# Antibody Fv design against an InsJ-like helix-turn-helix protein

The target is a Eubacteriales protein containing a helix-turn-helix domain like that of InsJ, from the insertion element IS150. The sequence used here may be just one domain of it. The binding site lies toward the C-terminus, on helical segments and the arginine-rich loop between them.

Target sequence: MYSYEERMKAIELYIKYDRSIADTIRELGYPSRGALARWYKEYQKNGCLRRSYERKNHKYSLEEKKAAVDYYLEHGRRLRRTIRAMGYPSVAALTKWIDALYLAP

The binder is an antibody Fv, made of heavy-chain (HC) and light-chain (LC) variable domains.

Starting design: VH: EVQLVQSGAEVKKPGASVKVSCKASGYTFTDYPMYWVRQAPGQGLEWIGEIILEYDKTNFNEKFKSRATLTVDTSTSTAYLELSSLRSEDTAVYYCAREGRIEYWGQGTLVTVSS VL: DIQMTQSPSSLSASVGDRVTITCKASQNVNRHLAWFQQKPGKAPKGLIYSASSLQSGVPSRFSGSGSGTDFTLTISSLQPEDFATYYCQQRLYVPNTFGQGTKVEIK

This is the structural model for those sequences.
Amino acid sequence: MYSYEERMKAIELYIKYDRSIADTIRELGYPSRGALARWYKEYQKNGCLRRSYERKNHKYSLEEKKAAVDYYLEHGRRLRRTIRAMGYPSVAALTKWIDALYLAP
Amino acid sequence: EVQLVQSGAEVKKPGASVKVSCKASGYTFTDYPMYWVRQAPGQGLEWIGEIILEYDKTNFNEKFKSRATLTVDTSTSTAYLELSSLRSEDTAVYYCAREGRIEYWGQGTLVTVSS
Amino acid sequence: DIQMTQSPSSLSASVGDRVTITCKASQNVNRHLAWFQQKPGKAPKGLIYSASSLQSGVPSRFSGSGSGTDFTLTISSLQPEDFATYYCQQRLYVPNTFGQGTKVEIK
């Protein structure tokens, strides 16, 4: 996955080159033509790109788990709102972490 | 406007059960945890338990776990606390509360247990 | 269970006084601490959540501070409507235990 900064750099260059996919990719060396087109469509629609992509099949650090549970506890104990705000994890994962961290004396 | 309206006062004999209701309005009932607290006359606040509706989890103070039941009726947005095998020391005002960034409490339900 | 110990148990103060109430947790509860005000015959009213965040509609003379095990509620200039009992509550561990309360009385 490309970072937010890498994706925005590509969009800025794409606009600079009169929406030439070929010229943009030729200069940057990334991304695929399909990815650039998709990022630009998202940018046009929203005025920005989504800041994060959830990585599939990765393990979360204790710090990431604690951050999500702390957010949940500090923001009214709203499970799905926490996931939207943080950009991770799944509903199943967060409930497991809450039960493990909140109930574990 | 968020409101939690509780059922009226109850007088019970030792060994009986009581079921206190808490009707919620003004918000999405299933989005927030509901918890229960009691306060014996002249005493402090004691946390009984909670139901986390967003993922169907109930947590209890171990002191009450064998005698307390927390249920809801989502069609009426109403939470219930049932306490069985009542003793005189269960005489208290019972409160429901909705946790959130803004805290809301019911008006309280006096349960008196006397022989 | 986490024990929450408030100090003092009661105090007498005059209108305009600065009032400080402390709450000590028997274990680290991070910032997951709330403060409540209760007047006789009434339900508790939330004042502070997450140690230092004011609930909506709470006057700015109320402030909270602390993290971990040591927490403080401060009323910068006591008003007539502030004579009440104050409770802290930890919200990290089940059961979400309350302090024993601090009664603030008129001198």

Every structure and binding outcome described here is computed, and none has been measured. Residues are numbered sequentially along each chain, not by an antibody numbering scheme. Binder residues carry an HC or LC prefix, and numbered residues without one belong to the target.

The site includes a helical stretch with Asp70, Leu73 and Glu74, the loop from His75 to Arg78, and Leu79 and Arg80 just beyond it. A further helix contributes Thr95, Asp99, Tyr102 and Leu103. Each design makes an edit to the working design, meaning the best so far, and is compared with it.

## The CDR3 loops and the edge of CDR-L1

Design 1 makes the edit LC R91Y in CDR-L3, where the original arginine only grazes Leu73 and Tyr102. Predicted affinity falls, and the starting design remains the working design. The tyrosine variant cannot be placed on the target with confidence. The edit trades a flexible, charged side chain for a rigid aromatic one, but the arginine's faint contacts do not explain why that matters.

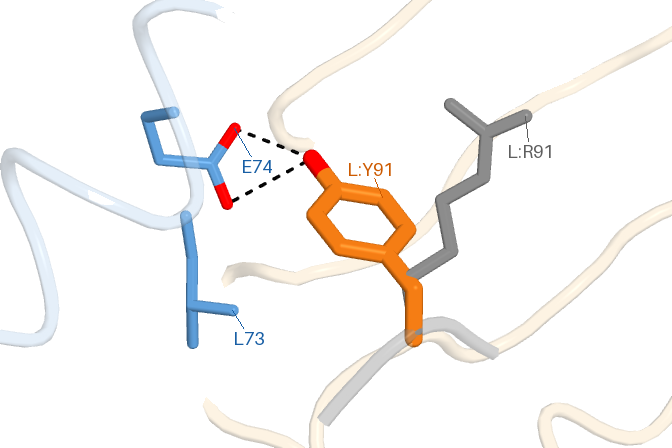
LC R91Y beside target Leu73 and Glu74, with the old side chain in gray, the new one in orange and target residues in blue, as in all close-ups. Only one of the repeated predictions is pictured each time, with dashes for its possible hydrogen bonds; the text counts only contacts that most of the models share.

In design 2, HC G100L adds a branched hydrophobic side chain to CDR-H3, at a glycine that brushes against Gly76. The result is inferior by the score and is set aside. No reliable binding geometry emerges. A glycine facing another glycine lets two loops approach closely, so leucine may be too bulky for the space.

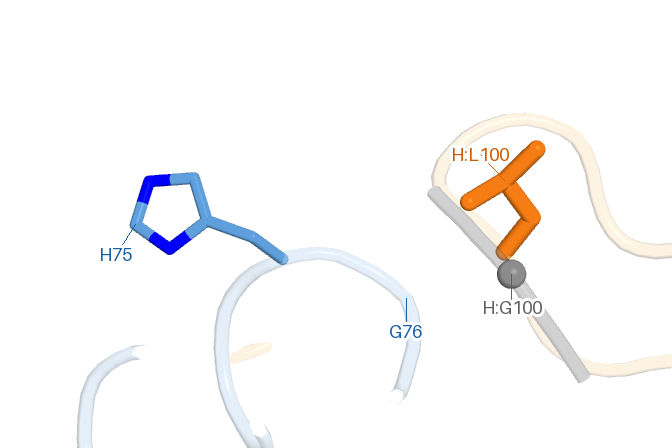
HC G100L near target His75 and Gly76, with the variant laid onto the earlier design's pose.

Design 3 carries LC N30V in CDR-L1, replacing an asparagine in light contact with Lys66 and Asp70. The edit is predicted to be harmless, but it offers no gain and is not kept. The valine still skims Asp70, and the neighbouring LC Arg31 now packs against Glu74. This position probably lies at the rim of the interface, where a polar amide and a small hydrophobic group serve about equally well.

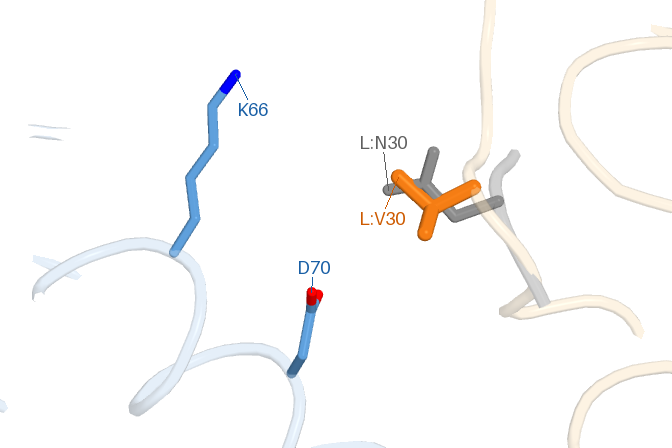
LC N30V with target Lys66 and Asp70.

## Heavy-chain loops and the base of CDR-L3

Design 4 removes a CDR-H2 side chain with HC E54G. The glutamate forms a salt bridge with Arg80, hydrogen bonds to the backbone of Leu79 and Arg80, and packs against Leu79. Its own backbone also hydrogen bonds to Arg80. The modelled interface deteriorates, and the edit is dropped.

The prediction no longer settles on a trustworthy complex. Leu79 and Arg80 sit at the start of a helix, where exposed backbone NH groups and a nearby positive charge make a natural site for a carboxylate. Glycine offers nothing to fill that site, which is the likely cause of the loss.

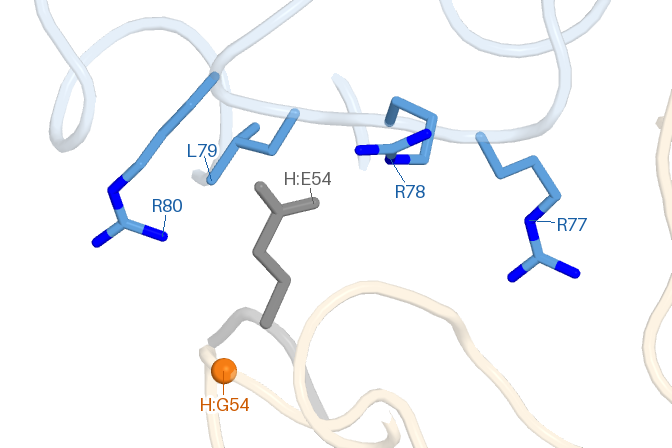
HC E54G near target Arg77, Arg78, Leu79 and Arg80, with the variant laid onto the earlier design's pose.

Design 5 tests LC R91S, putting a small polar residue in place of the arginine that lightly touches Leu73 and Tyr102. This edit is predicted to be harmful and is not carried forward. As with tyrosine, the binding mode is uncertain. Since both a large and a small replacement do badly, size alone is an unlikely explanation. The arginine may support the antibody's own loops or supply a useful charge, although its target contacts establish neither.

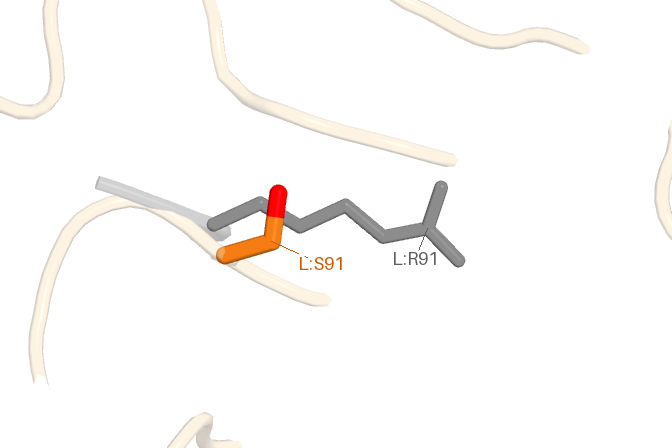
LC R91S, with no target residue close enough to be drawn.

Design 6 reverses a charge in CDR-H1 with HC D31K. The aspartate packs against Arg78, forms a salt bridge with it and hydrogen bonds to it through its own backbone. Predicted affinity is essentially unchanged, so the working design keeps the aspartate.

The lysine still packs against Arg78, but now places a like charge next to it. The hydrogen bond from the backbone of HC Glu54 to Arg80 also disappears. That these changes cost so little suggests that the original salt bridge contributes little, perhaps because water screens the charges and the long side chains can move apart.

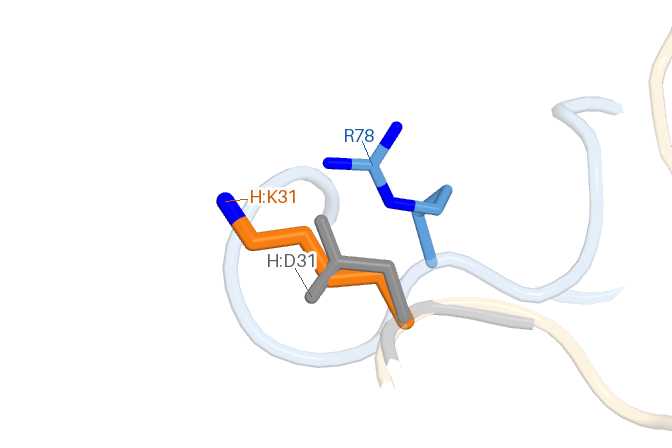
HC D31K with target Arg78, with the old binder laid onto the new pose.

Design 7 removes a single hydroxyl group from CDR-H2 through HC Y55F. The tyrosine rests against Leu79 and Thr95 and hydrogen bonds to Asp99. Predicted affinity drops, and the tyrosine stays. The phenylalanine variant has no dependable modelled orientation on the target. Because the aromatic ring is retained, the result points to the hydroxyl and its bond to Asp99 as important parts of this contact.

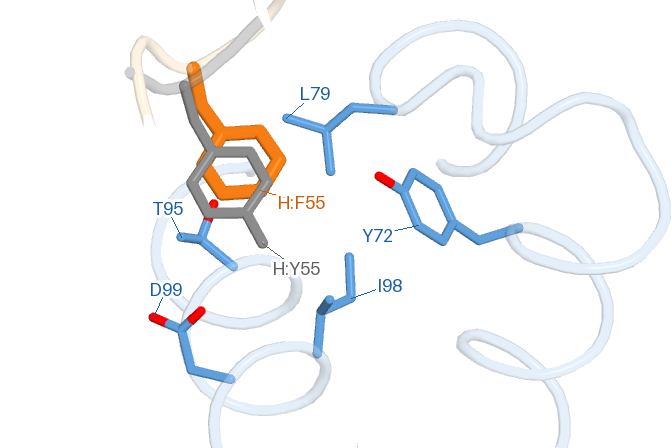
HC Y55F among target Tyr72, Leu79, Thr95, Ile98 and Asp99.

Design 8 introduces HC G100S at the CDR-H3 glycine that brushes Gly76. It is level with the working design by the score and does not replace it. The serine makes the same marginal contact with Gly76. Taken with the leucine result, this suggests that glycine itself is not required, and that there is room for a small side chain but not a bulky hydrophobic one.

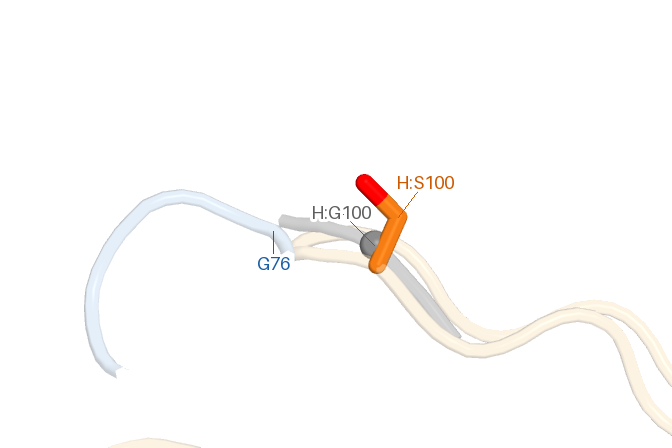
HC G100S next to target Gly76.

In design 9, HC E54K puts a positive charge in place of the glutamate that pairs with Arg80 and binds the backbone of Leu79 and Arg80. The variant is inferior by the score and is discarded. Its position on the target cannot be predicted reliably. A lysine side chain cannot accept hydrogen bonds from backbone NH groups, and it would probably be repelled by the surrounding arginines. The same kind of reversal is tolerated at HC position 31, so salt bridges along this stretch appear to differ in value.

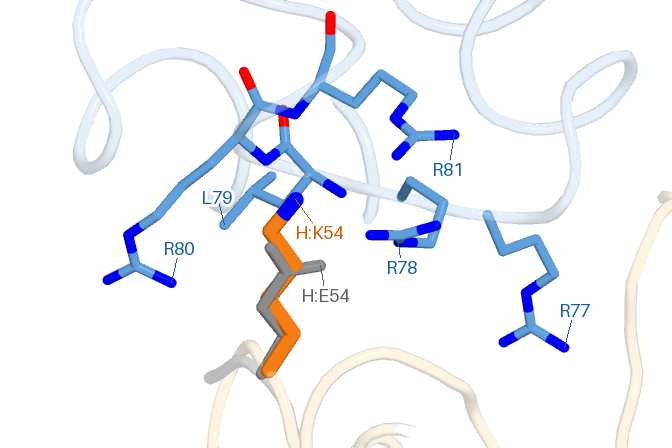
HC E54K near target Arg77, Arg78, Leu79, Arg80 and Arg81, with the variant laid onto the earlier design's pose.

Design 10 tries HC E54M, giving that glutamate's place against Leu79 and Arg80 to an uncharged side chain of similar length. The modelled interface worsens, and the working design is unchanged. Here too, no convincing complex is found. Methionine could in principle pack against Leu79 and brings no charge repulsion, yet that is not enough. Glycine, lysine and methionine all lack the carboxylate, making its loss the simplest shared explanation.

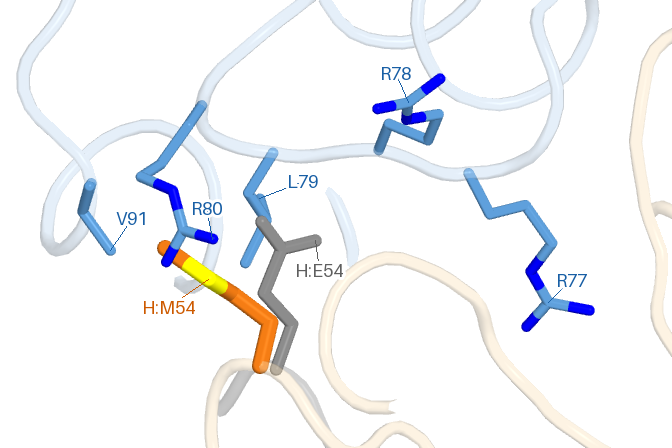
HC E54M with target Arg77, Arg78, Leu79, Arg80 and Val91.

## Light-chain loops facing Glu74 and Tyr102

Design 11 shortens a CDR-L3 side chain with LC V94A. The valine packs against Tyr102 and Leu103. Predicted affinity rises, and this becomes the working design.

The alanine gives up the packing with Leu103 but keeps that with Tyr102, and its backbone now hydrogen bonds to the backbone of Tyr102. Removing the valine's branches probably lets the loop move close enough to the end of the helix for this bond to form. A closer fit seems to be worth more here than extra hydrophobic surface.

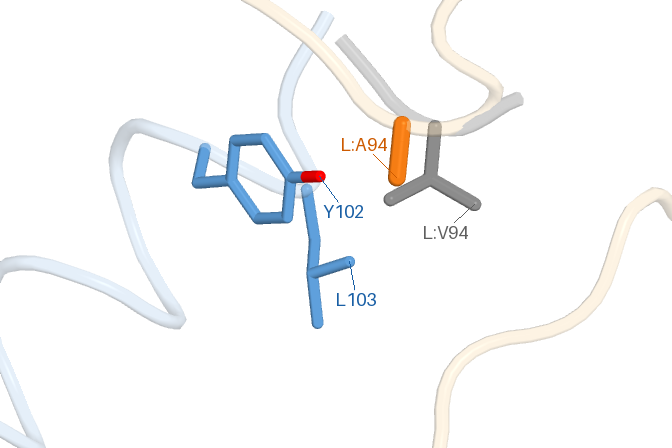
LC V94A with target Tyr102 and Leu103.

Design 12 adds LC R31Y to the new working design, at a CDR-L1 arginine that only just reaches Glu74. The edit is predicted to be harmful and is left out. The model gives no credible placement for this variant. The arginine may provide longer-range attraction to the acidic patch of Asp70 and Glu74, or the tyrosine ring may fit poorly. So slight a contact cannot settle which.

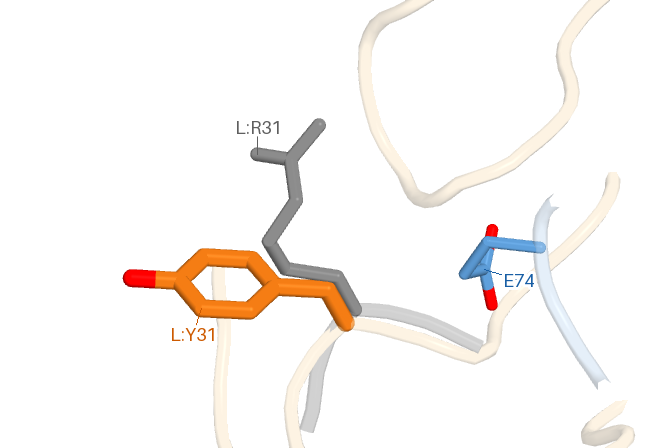
LC R31Y beside target Glu74.

Design 13 makes LC L92Q in CDR-L3, where the leucine lies in loose contact with Leu73 and Tyr102. The design is superior by the score and takes over as the working design, now carrying LC V94A+L92Q. The glutamine grazes the same residues and also Leu101, with no new hydrogen bond to the target. A polar side chain may suit a partly exposed position better than leucine, but the contacts do not account for the gain.

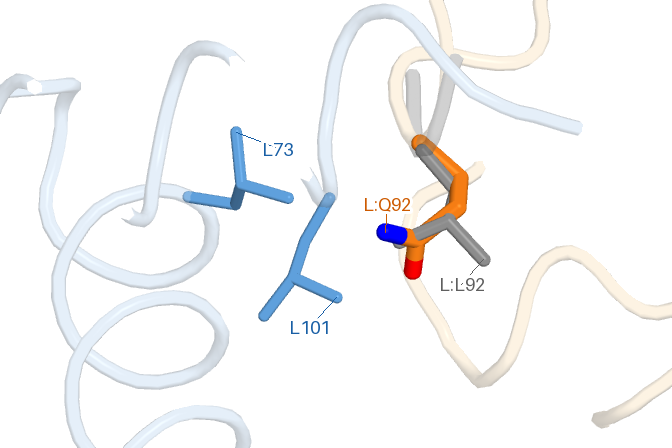
LC L92Q with target Leu73 and Leu101.

Design 14 lengthens a CDR-L3 side chain by one methylene group with LC N96Q. In the working design, this asparagine hydrogen bonds to Tyr102. The modelled interface is neither better nor worse, and the asparagine is retained. Glutamine makes a hydrogen bond to the same tyrosine, so the site seems to accommodate an amide at either length.

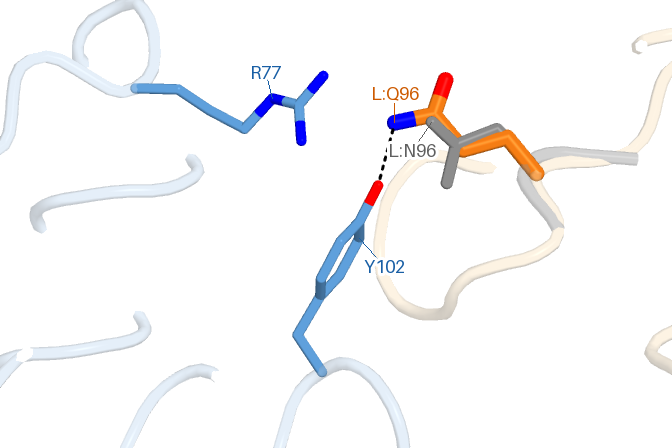
LC N96Q with target Arg77 and Tyr102.

## Around Arg77 and Tyr102

Design 15 carries HC P33V in CDR-H1, replacing a proline that packs against Arg77. The edit is predicted to be helpful and joins the two light-chain edits in the working design.

Valine keeps the packing against Arg77, and HC Glu54 gains packing against Arg78. Valine is close to proline in size and can likewise lie along the nonpolar stem of an arginine, but it leaves the backbone freer. That freedom may allow the heavy-chain loops to settle more closely around the target's loop.

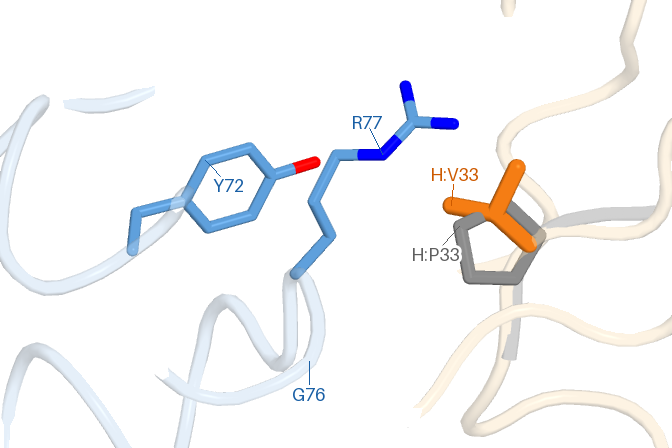
HC P33V with target Tyr72, Gly76 and Arg77.

Design 16 applies LC N96Q with HC Val33 in place, again replacing the asparagine that hydrogen bonds to Tyr102. Predicted affinity holds steady, and the edit is not adopted. The glutamine preserves the hydrogen bond as before, which supports the view that the two amides are interchangeable here.

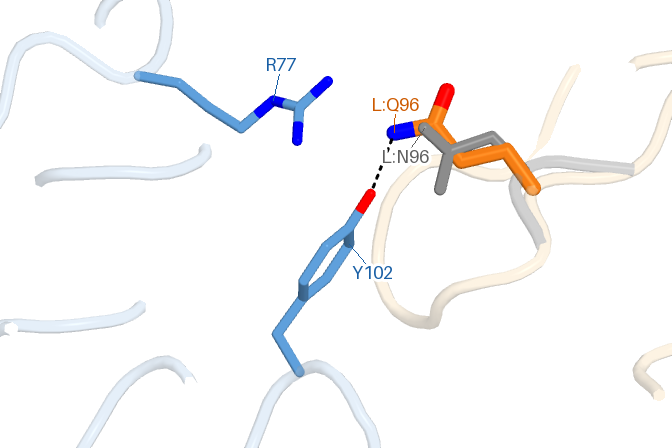
LC N96Q in the design carrying HC Val33, with target Arg77 and Tyr102.

## The whole interface

The best design overall is design 15, which combines HC P33V with LC V94A+L92Q. It is far superior to the starting design by the score, and its interface is predicted with confidence.

Final design: VH: EVQLVQSGAEVKKPGASVKVSCKASGYTFTDYVMYWVRQAPGQGLEWIGEIILEYDKTNFNEKFKSRATLTVDTSTSTAYLELSSLRSEDTAVYYCAREGRIEYWGQGTLVTVSS VL: DIQMTQSPSSLSASVGDRVTITCKASQNVNRHLAWFQQKPGKAPKGLIYSASSLQSGVPSRFSGSGSGTDFTLTISSLQPEDFATYYCQQRQYAPNTFGQGTKVEIK

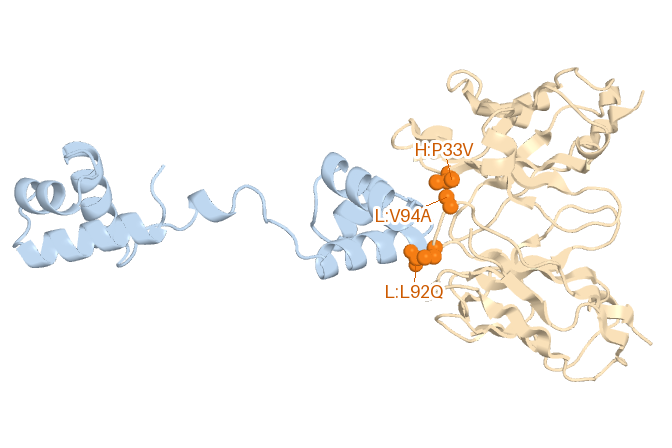
The whole final complex, with the target in pale blue, the binder in pale orange and the side chains that differ from the start as orange spheres.

## What the target wants from a binder

The predictions favor keeping the CDR-H2 pair of HC Glu54 and HC Tyr55. Position 54 appears to need a carboxylate for Arg80 and the backbone at the start of that helix. Position 55 appears to need both a ring, which lies against Thr95 and Ile98 in the final model, and a hydroxyl for Asp99.

Along the arginine-rich loop, valine is favored over proline at HC position 33, against Arg77. HC Glu50 and HC Glu99 form salt bridges with that arginine, and HC Tyr32 hydrogen bonds to Arg78, though no edit tests these residues. HC position 100 does best kept small, as glycine or serine, while HC position 31 tolerates either aspartate or lysine.

Around Tyr102, the predictions favor alanine at LC position 94, where it allows a backbone hydrogen bond, and glutamine over leucine at LC position 92. Either asparagine or glutamine serves at LC position 96. On the neighbouring helix, the untested LC His32 contacts Asp70, Leu73 and Glu74, and LC position 30 accepts asparagine or valine.

The edits predicted to weaken binding are those that remove the HC Glu54 carboxylate or the HC Tyr55 hydroxyl, put leucine at HC position 100, or replace LC Arg31 or LC Arg91. Those two arginines hardly meet the target, yet every replacement tried is modelled as worse, so sparse contact does not mean that a position is free to change.